Substitutions in a minibinder against a DUF4286 domain-containing protein

The site on this target, a DUF4286 domain-containing protein from Cytophagales, poses a problem of mixed chemistry. Methionine, phenylalanine and valine side chains on its strands and a helix lie among polar groups and beside acidic loops. A binder has to cover the nonpolar surface while leaving the polar groups with either water or a new partner.

Target sequence: MVVYNVTMNVDSGIEKDWFQWMKDIHIKNVIETGYFVDCKVFQLISDEPQGTTYAFQYFADAYEDVLKYQEEHGARLQMEVVSRYGDKVMSFRTMLEQVHQHIG

Starting design, a 64-residue minibinder: SEDYVEIEVEVTLRDENGNVIATATVTFFVLKELLEDDKRREMVLKRIAFMRQILQQQLEQQNQ

The two are predicted to dock like this:
């Protein structure tokens, strides 16, 4: 299990509009590519000097699925956010591999 | 023509002896129009610097 983690920092003035659009449109567009089975969304709990930070964790079966997603759809879906929100949202991407799961 | 530029940022996590523990490289997609004005460009660079700190924290958490 691999997580394609998208960290987004969002200006407070557009946060409500952006989050609704993420839930209604963008996350659906990412999932519909077929490379991810799920998306979990987290807000970073911290004293931030600028905006609010969220983590969008897209779950893939394998690392190769994330690589194919990035090759086939990555720039397009990145630009979907950038073209809509400009300098009010900034993001970066990391990949996480699940190395353990403790079920309690 | 392209409407954006790619800005690459690298973070290196080191131990107390200076040995490299982990490295991360990420890319920011920035609209070209935001870099044309000095004030907007300064704001973009400050935001990238802040996001680099978040990446540093993520890298540290992964390597505990």
């Amino acid at each position: 299990m691999v997580v394609y983690n998208v960290t987004m920092n969002v200006d407070s003035g557009i946060e409500k509009d952006w989050f609704q659009w993420m839930k209604d449109i963008h996350i659906k567009n990412v999932i519909e590519t077929g490379y991810f089975v799920d998306c979990k969304v987290f807000q970073l709990i911290s004293d931030e000097p600028q905006g609010t930070t969220y983590a969008f964790q897209y779950f893939a079966d394998a690392y190769e699925d994330v690589l194919k997603y990035q090759e086939e759809h990555g720039a397009r879906l990145q630009m979907e956010v950038v073209s809509r929100y400009g300098d009010k949202v900034m993001s970066f991407r990391t990949m996480l591999e699940q190395v353990h799961q403790h079920i309690g | 023509s392209e409407d954006y530029v790619e800005i690459e940022v690298e973070v290196t996590l080191r131990d107390e002896n200076g040995n490299v523990i982990a490295t991360a490289t990420v890319t920011f997609f920035v609209l070209k129009e935001l870099l044309e004005d000095d004030k907007r460009r300064e704001m973009v660079l400050k935001r990238i610097a802040f996001m680099r700190q978040i990446l540093q924290q993520q890298l540290e958490q992964q390597n505990q």

All structures and effects on binding given here are computed, not measured, and reflect how a model that predicts structures judges the interface.

Mutant 1. The substitution p.Phe50Met is made in helix 2 of the starting design, where the phenylalanine rests against target Asn9, Glu48 and Pro49. Predicted binding is improved, and the mutant becomes the best design so far. Met50 keeps target Asn9 and Pro49 and exchanges Glu48 for Gln50. A flexible side chain may follow this largely polar edge more easily than a ring does, at least in this sequence background.

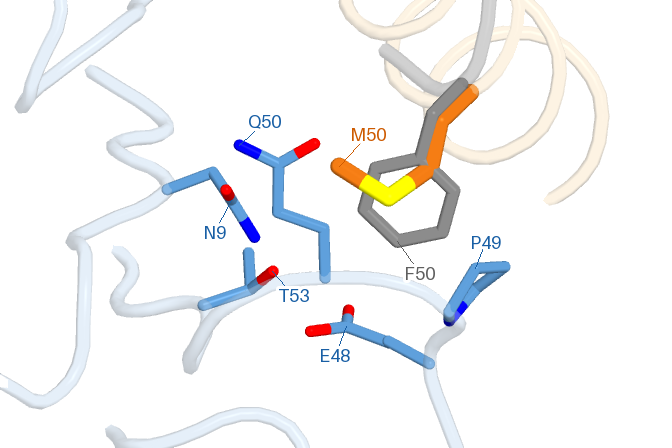
Close-up of p.Phe50Met, with the old side chain gray, the new one orange, and target Asn9, Glu48, Pro49, Gln50 and Thr53 blue. The close-ups each come from a single predicted structure, whose polar contacts are dashed; the discussion ignores those that don't recur across predictions.

Mutant 2. In binder helix 1, p.Leu34Trp enlarges a residue that touches target Asp87. The mutant comes out behind in the prediction, so leucine stays. Trp34 reaches target Val82, Gly86 and Met90 as well as Asp87, but contacts shift elsewhere: binder Glu6 gains a salt bridge to target Arg93, while binder Ile48 and Ile54 lose target Met90 and Phe92, respectively. The bulky indole may make room for itself at the expense of the fit along helix 2.

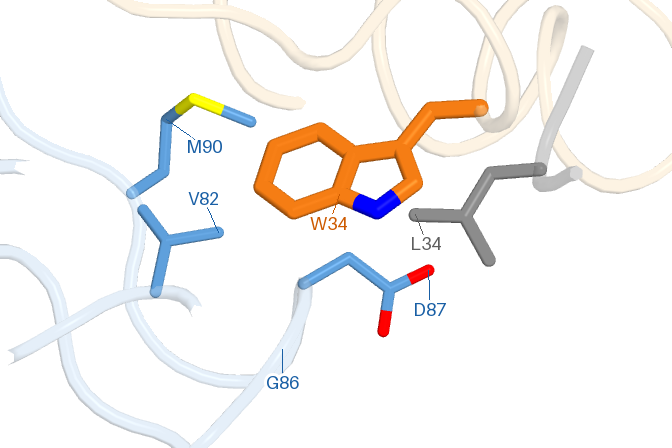
The p.Leu34Trp substitution beside target Val82, Gly86, Asp87 and Met90.

Mutant 3. Helix 2 receives both p.Arg47Tyr and p.Ile54His. The arginine forms a salt bridge with target Asp11, hydrogen-bonds to Asn9 and to the backbones of Asn9, Asp87 and Lys88, and touches Gln50 and Met90; the isoleucine lies against target Phe92. Predicted binding is greatly reduced, and neither substitution is kept. The binder cannot be placed reliably, so its new contacts are unknown. Losing a positive charge beside acidic loops and putting a polar ring against Phe92 are both plausible costs, which this pair cannot separate.

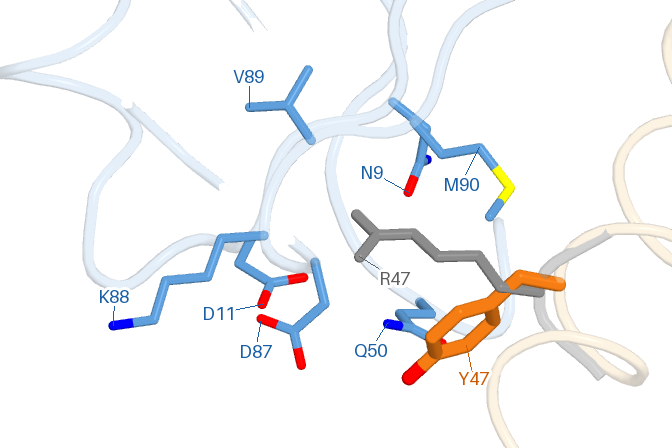
The p.Arg47Tyr substitution, laid onto the earlier design's pose, with target Asn9, Asp11, Gln50, Asp87, Lys88 and Met90.

Mutant 4. This mutant combines p.Phe28Leu in strand 2 with p.Met50Gln. Binder Phe28 covers target Met90, Ser91 and Phe92, and binder Met50 meets target Asn9, Pro49 and Gln50. The pair is predicted to weaken binding sharply and is dropped. No dependable arrangement of the complex emerges. Leucine may cover the target strand too sparsely, or glutamine may be too polar against the proline, but neither effect is isolated.

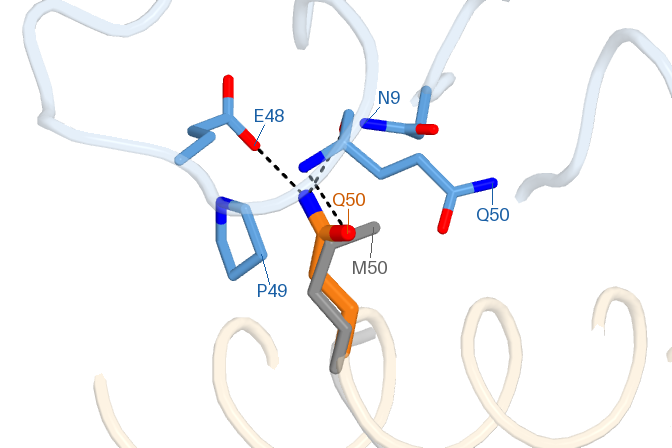
Close-up of p.Met50Gln with target Asn9, Glu48, Pro49 and Gln50.

Mutant 5. With p.Leu34Lys, a positive charge replaces the binder leucine next to target Asp87. Predicted binding is reduced, and the best design so far stands. Lys34 stays against Asp87 and forms a salt bridge with it, so the contacts alone do not explain the result. An ion pair near solvent often barely repays the cost of shedding water, and it may be worth less here than the fit of a compact nonpolar side chain.

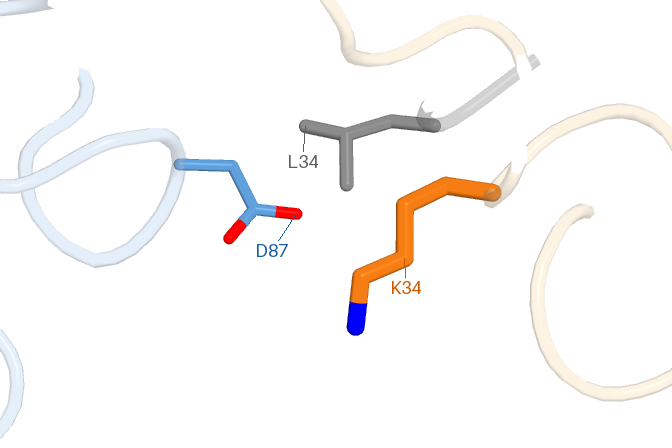
The p.Leu34Lys substitution next to target Asp87.

Mutant 6. The substitution p.Leu55Glu changes a helix 2 leucine that leans on target Phe92. The mutant falls far behind in the prediction and is set aside. The modelled complex is too uncertain to give contacts. A likely reason is that a carboxylate against a phenyl ring gives up hydration without finding a charged or hydrogen-bonding partner.

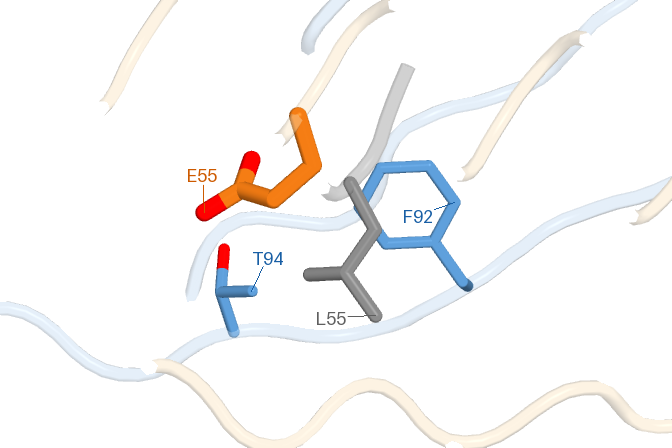
View of p.Leu55Glu with target Phe92 and Thr94.

Mutant 7. Near the end of helix 2, p.Gln62Met replaces a glutamine that touches target Leu96. It is predicted to weaken binding, and glutamine is retained. Met62 touches the same leucine and nothing new, which leaves the cause unclear. A position so close to the binder's terminus may be exposed enough to prefer a polar side chain.

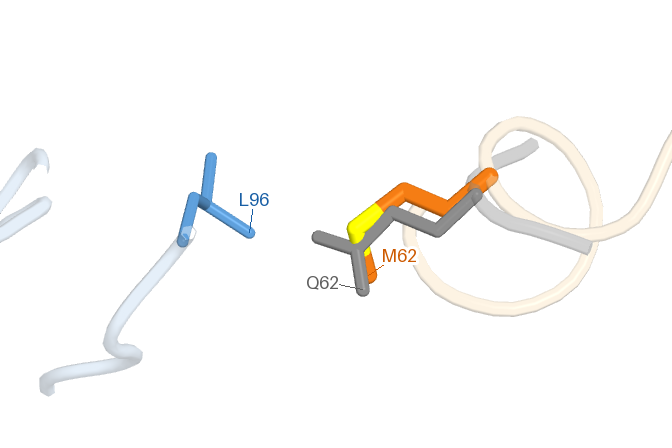
The p.Gln62Met substitution beside target Leu96.

Mutant 8. The substitution p.Arg47Lys keeps the charge of the binder residue that pairs with target Asp11 and hydrogen-bonds to Asn9, Asp87 and Lys88. This mutant comes out ahead in the prediction, and Lys47 is carried forward with Met50. Lysine retains the Asp11 salt bridge, the bond to the Asp87 backbone and the contacts with target Gln50 and Met90, but gives up the other hydrogen bonds. Elsewhere, binder Leu34 gains target Gly86, and binder Met51 gains target Thr7. The smaller charged group may let its neighbors settle closer, outweighing the lost bonds.

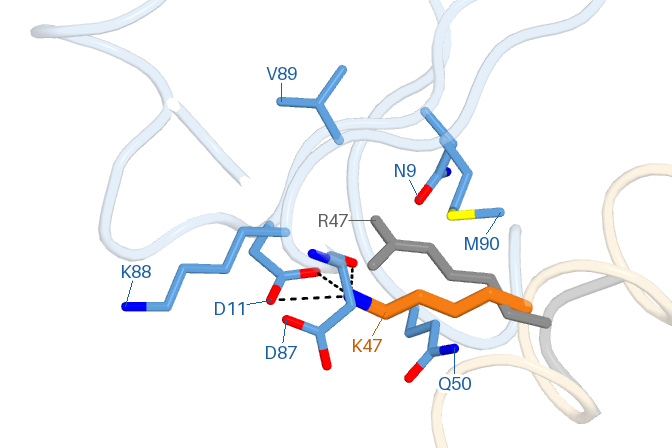
Close-up of p.Arg47Lys among target Asn9, Asp11, Gln50, Asp87, Lys88 and Met90.

Mutant 9. Adjacent methionines in helix 2 change through p.Met50Ile and p.Met51Leu. The first touches target Asn9, Pro49 and Gln50, while the second spans two target strands, at Thr7 to Asn9 and Met90 to Phe92. Predicted binding is reduced, so both methionines stay. Ile50 loses Asn9, and Leu51 loses Thr7 and Met8. Although some contacts appear elsewhere, binder Lys47 also loses target Gln50 and its bond to the Asp87 backbone. Branched side chains may lack the reach needed here, though the share of each is unknown.

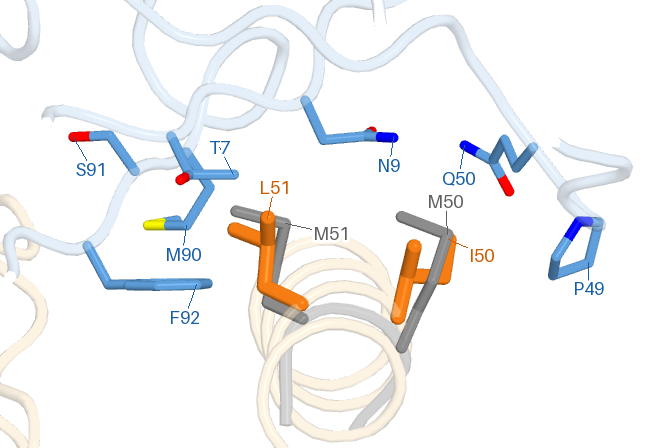
The p.Met50Ile and p.Met51Leu substitutions with target Thr7, Asn9, Pro49, Gln50, Met90, Ser91 and Phe92.

Mutant 10. Two strand 2 residues shrink with p.Phe28Gly and p.Leu31Val. The phenylalanine lies over target Met90, Ser91 and Phe92, and the leucine meets target Val82. The prediction puts this mutant far behind, and it is discarded. The model finds no trustworthy position for the binder. Glycine removes the ring and may loosen the strand, while valine may fall short of the target helix; either could contribute.

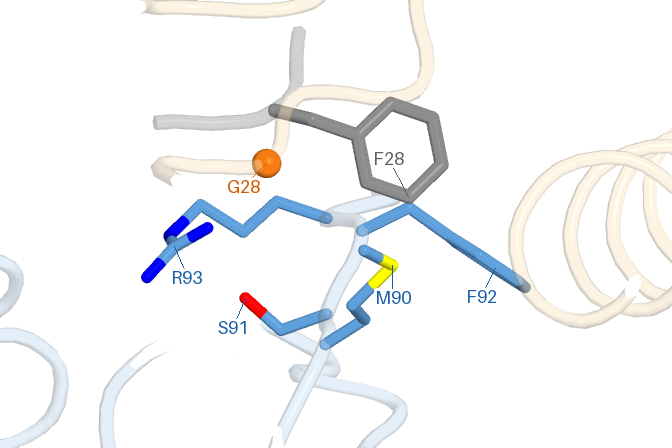
View of p.Phe28Gly with target Met90, Ser91, Phe92 and Arg93.

Mutant 11. In helix 2, p.Ile48Tyr puts an aromatic side chain where isoleucine touches target Met90. Predicted binding drops steeply, and Ile48 remains. The binder's placement is too doubtful for new contacts to be read. The space beside Met90 probably cannot accept a long, rigid ring with a hydroxyl at its tip.

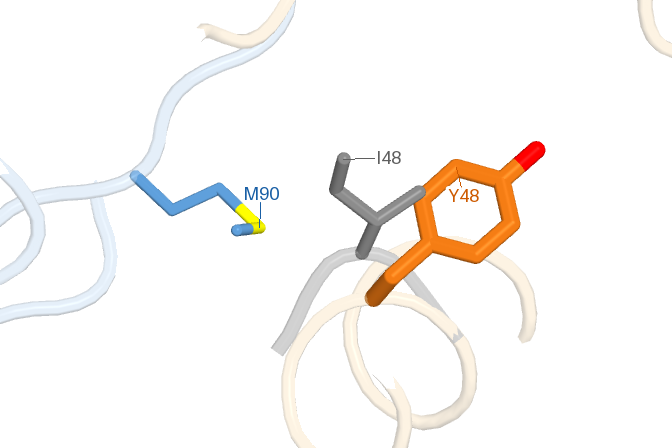
The p.Ile48Tyr substitution next to target Met90.

Mutant 12. Here p.Phe29Met in strand 2 accompanies p.Met50Phe, which restores the starting residue. Binder Phe29 faces Ala75, Gln78 and Met79 on the target helix, and binder Met50 touches target Asn9, Pro49 and Gln50. The pair is predicted to strengthen binding greatly, and both substitutions join Lys47 in the best design so far. Each position keeps its partners, with Met29 adding target Val82 and Phe50 adding target Glu48. Binder Leu31 gains target Met79, while binder Thr27 loses a backbone hydrogen bond to target Arg93 and binder Phe28 loses target Met90. Methionine may fit along the helix better than a ring. Since mutant 1 favors Met50, either position 29 outweighs a cost at 50 or the preference at 50 depends on its surroundings; no mutant separates these readings.

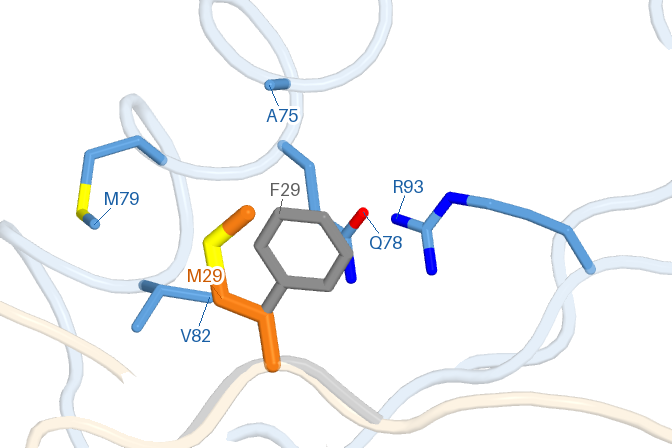
Close-up of p.Phe29Met with target Ala75, Gln78, Met79, Val82 and Arg93.

Mutant 13. The substitution p.Leu45Phe alters a helix 2 residue that has no consistent contact with the target. Predicted binding is essentially unchanged, and leucine is kept. Phe45 finds no lasting partner either, which suggests that the added nonpolar surface lies outside the interface.

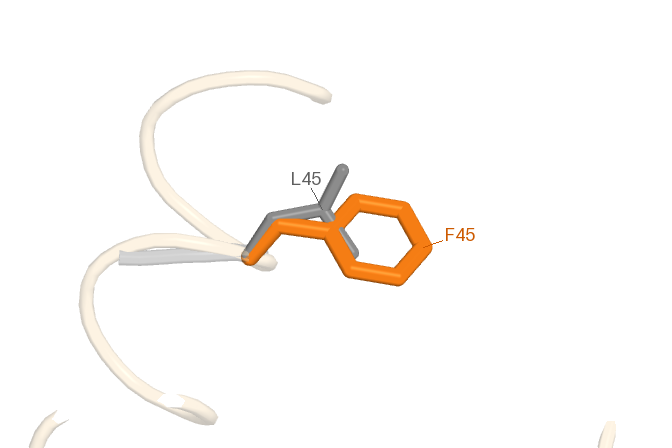
The p.Leu45Phe substitution, with no target residue near enough to draw.

Mutant 14. Further along that helix, p.Gln53Gly removes a side chain that does not regularly meet the target. The mutant comes out about level in the prediction and is not adopted. Gly53 likewise makes no stable contact. Glycine generally destabilizes helices, but any such cost is not apparent in this assessment of the interface.

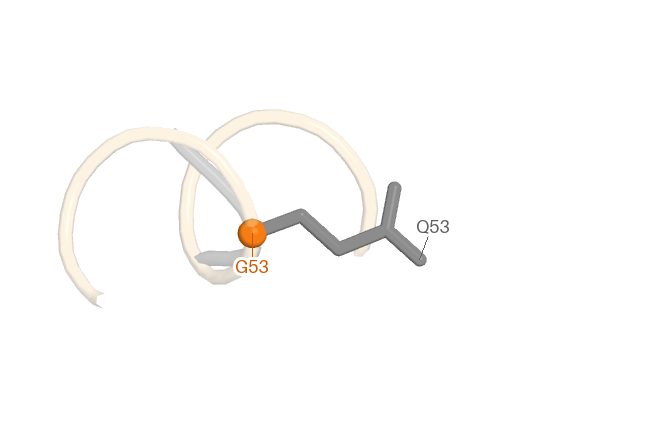
View of p.Gln53Gly, with no target residue close enough to be shown.

Mutant 15. On its own, p.Phe28Ser replaces the strand 2 ring that now rests on target Ser91 and Phe92. A large loss of binding is predicted, so Phe28 stays. Ser28 hydrogen-bonds to the Ser91 backbone but no longer covers Phe92. Binder Lys47 also rearranges, gaining a hydrogen bond to target Asn9 while losing Gln50 and its bond to the Asp87 backbone. The new polar bonds apparently cannot replace aromatic packing, a reading consistent with mutants 4 and 10, which also remove this ring.

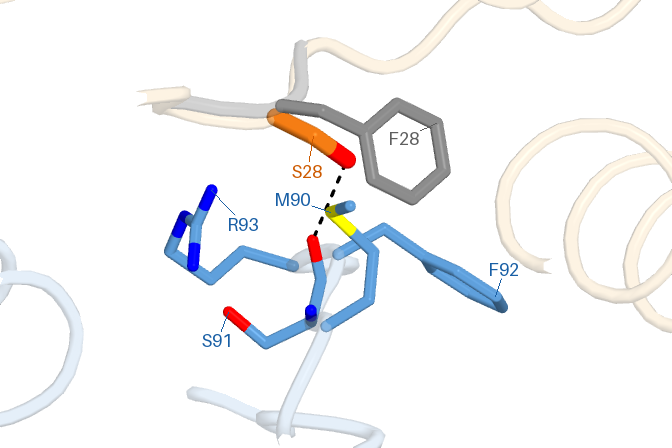
The p.Phe28Ser substitution beside target Met90, Ser91, Phe92 and Arg93.

Mutant 16. The substitution p.Met51Leu now comes alone, at the binder methionine touching target Thr7, Asn9, Met90, Ser91 and Phe92. Predicted binding is much reduced, and methionine is retained. Leu51 loses Thr7 and Ser91. Binder Phe28, Val30 and Val44 gain target Met90, but binder Ile54 loses target Thr53, and Lys47 gives up the same contacts as in mutant 9. A long, unbranched side chain seems to bridge the two target strands in a way that leucine cannot. The milder loss in mutant 9 may reflect its different residues at positions 29 and 50.

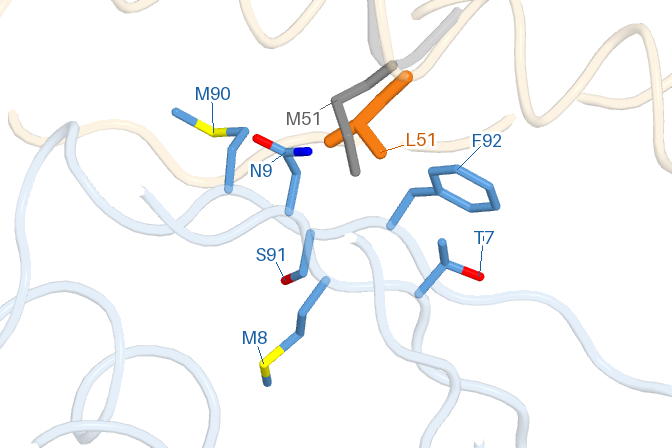
Close-up of p.Met51Leu with target Thr7, Met8, Asn9, Met90, Ser91 and Phe92.

Mutant 17. In strand 2, p.Thr27Met lengthens a residue that only grazes target Ser91 and Phe92. The prediction shows little difference, and the best design so far keeps threonine. Met27 brushes the same residues and target Gln78, probably too lightly to bury useful surface.

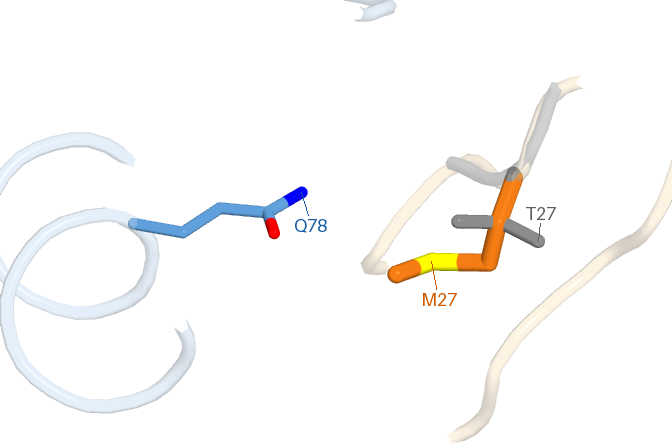
The p.Thr27Met substitution near target Gln78.

Mutant 18. Also in strand 2, p.Ala24Gln replaces an alanine that has no persistent partner on the target. Predicted binding is improved, and the substitution is kept. Gln24 reaches target Thr94. Its length probably extends the interface along that strand, and an amide is compatible with a polar neighbor, although no hydrogen bond is seen.

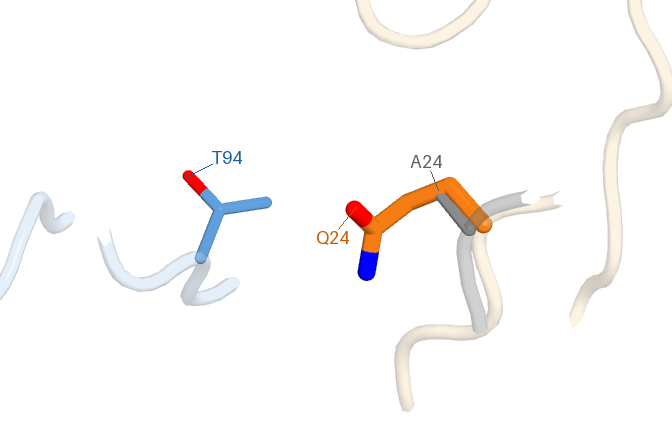
View of p.Ala24Gln with target Thr94.

The best design overall is mutant 18, which differs from the start by p.Ala24Gln, p.Phe29Met and p.Arg47Lys, with position 50 back at phenylalanine. It comes out far ahead of the starting design in the prediction, and its interface is modelled with confidence.

Final sequence: SEDYVEIEVEVTLRDENGNVIATQTVTFMVLKELLEDDKRREMVLKKIAFMRQILQQQLEQQNQ

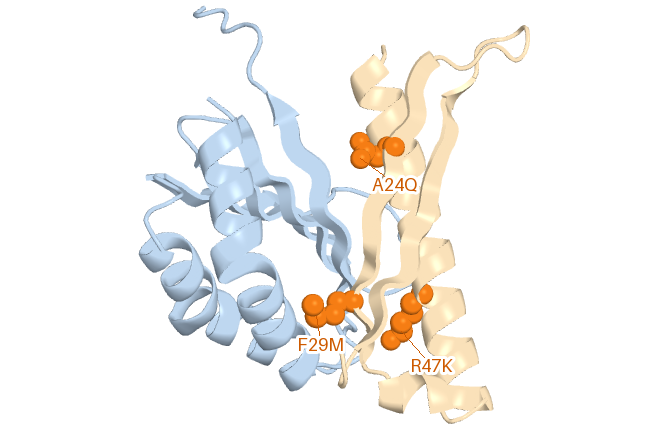
The whole final complex, with the target pale blue, the binder pale orange and the side chains that differ from the start as orange spheres.

Against this target, the predictions favor a closely fitted nonpolar center over target Met90, Ser91 and Phe92. On the binder, that means an aromatic ring at 28, a long, flexible methionine at 51, and aliphatic side chains at 48 and 55. Binder Val26, Ile54 and Gln58 also surround Phe92, though none is varied alone. Beside this center, a positive charge at binder position 47 pairs with target Asp11, and lysine is preferred to arginine.

Toward the edges, the favored binder sets Met29 and Leu31 against the target helix and Phe50 against the loop around target Pro49, with Met29 and Phe50 supported only as a pair. It has leucine at 34 beside target Asp87, and glutamines at 24 and 62.

The predictions argue against shrinking binder Phe28, branching position 51, placing a charge at 34 or 55, and putting large rings at 34 or 48. Substitutions at 27, 45 and 53, which have little or no contact with the target, make little difference. An extra hydrogen bond or salt bridge does not by itself improve predicted binding; the favored designs preserve the central packing and extend contact around it.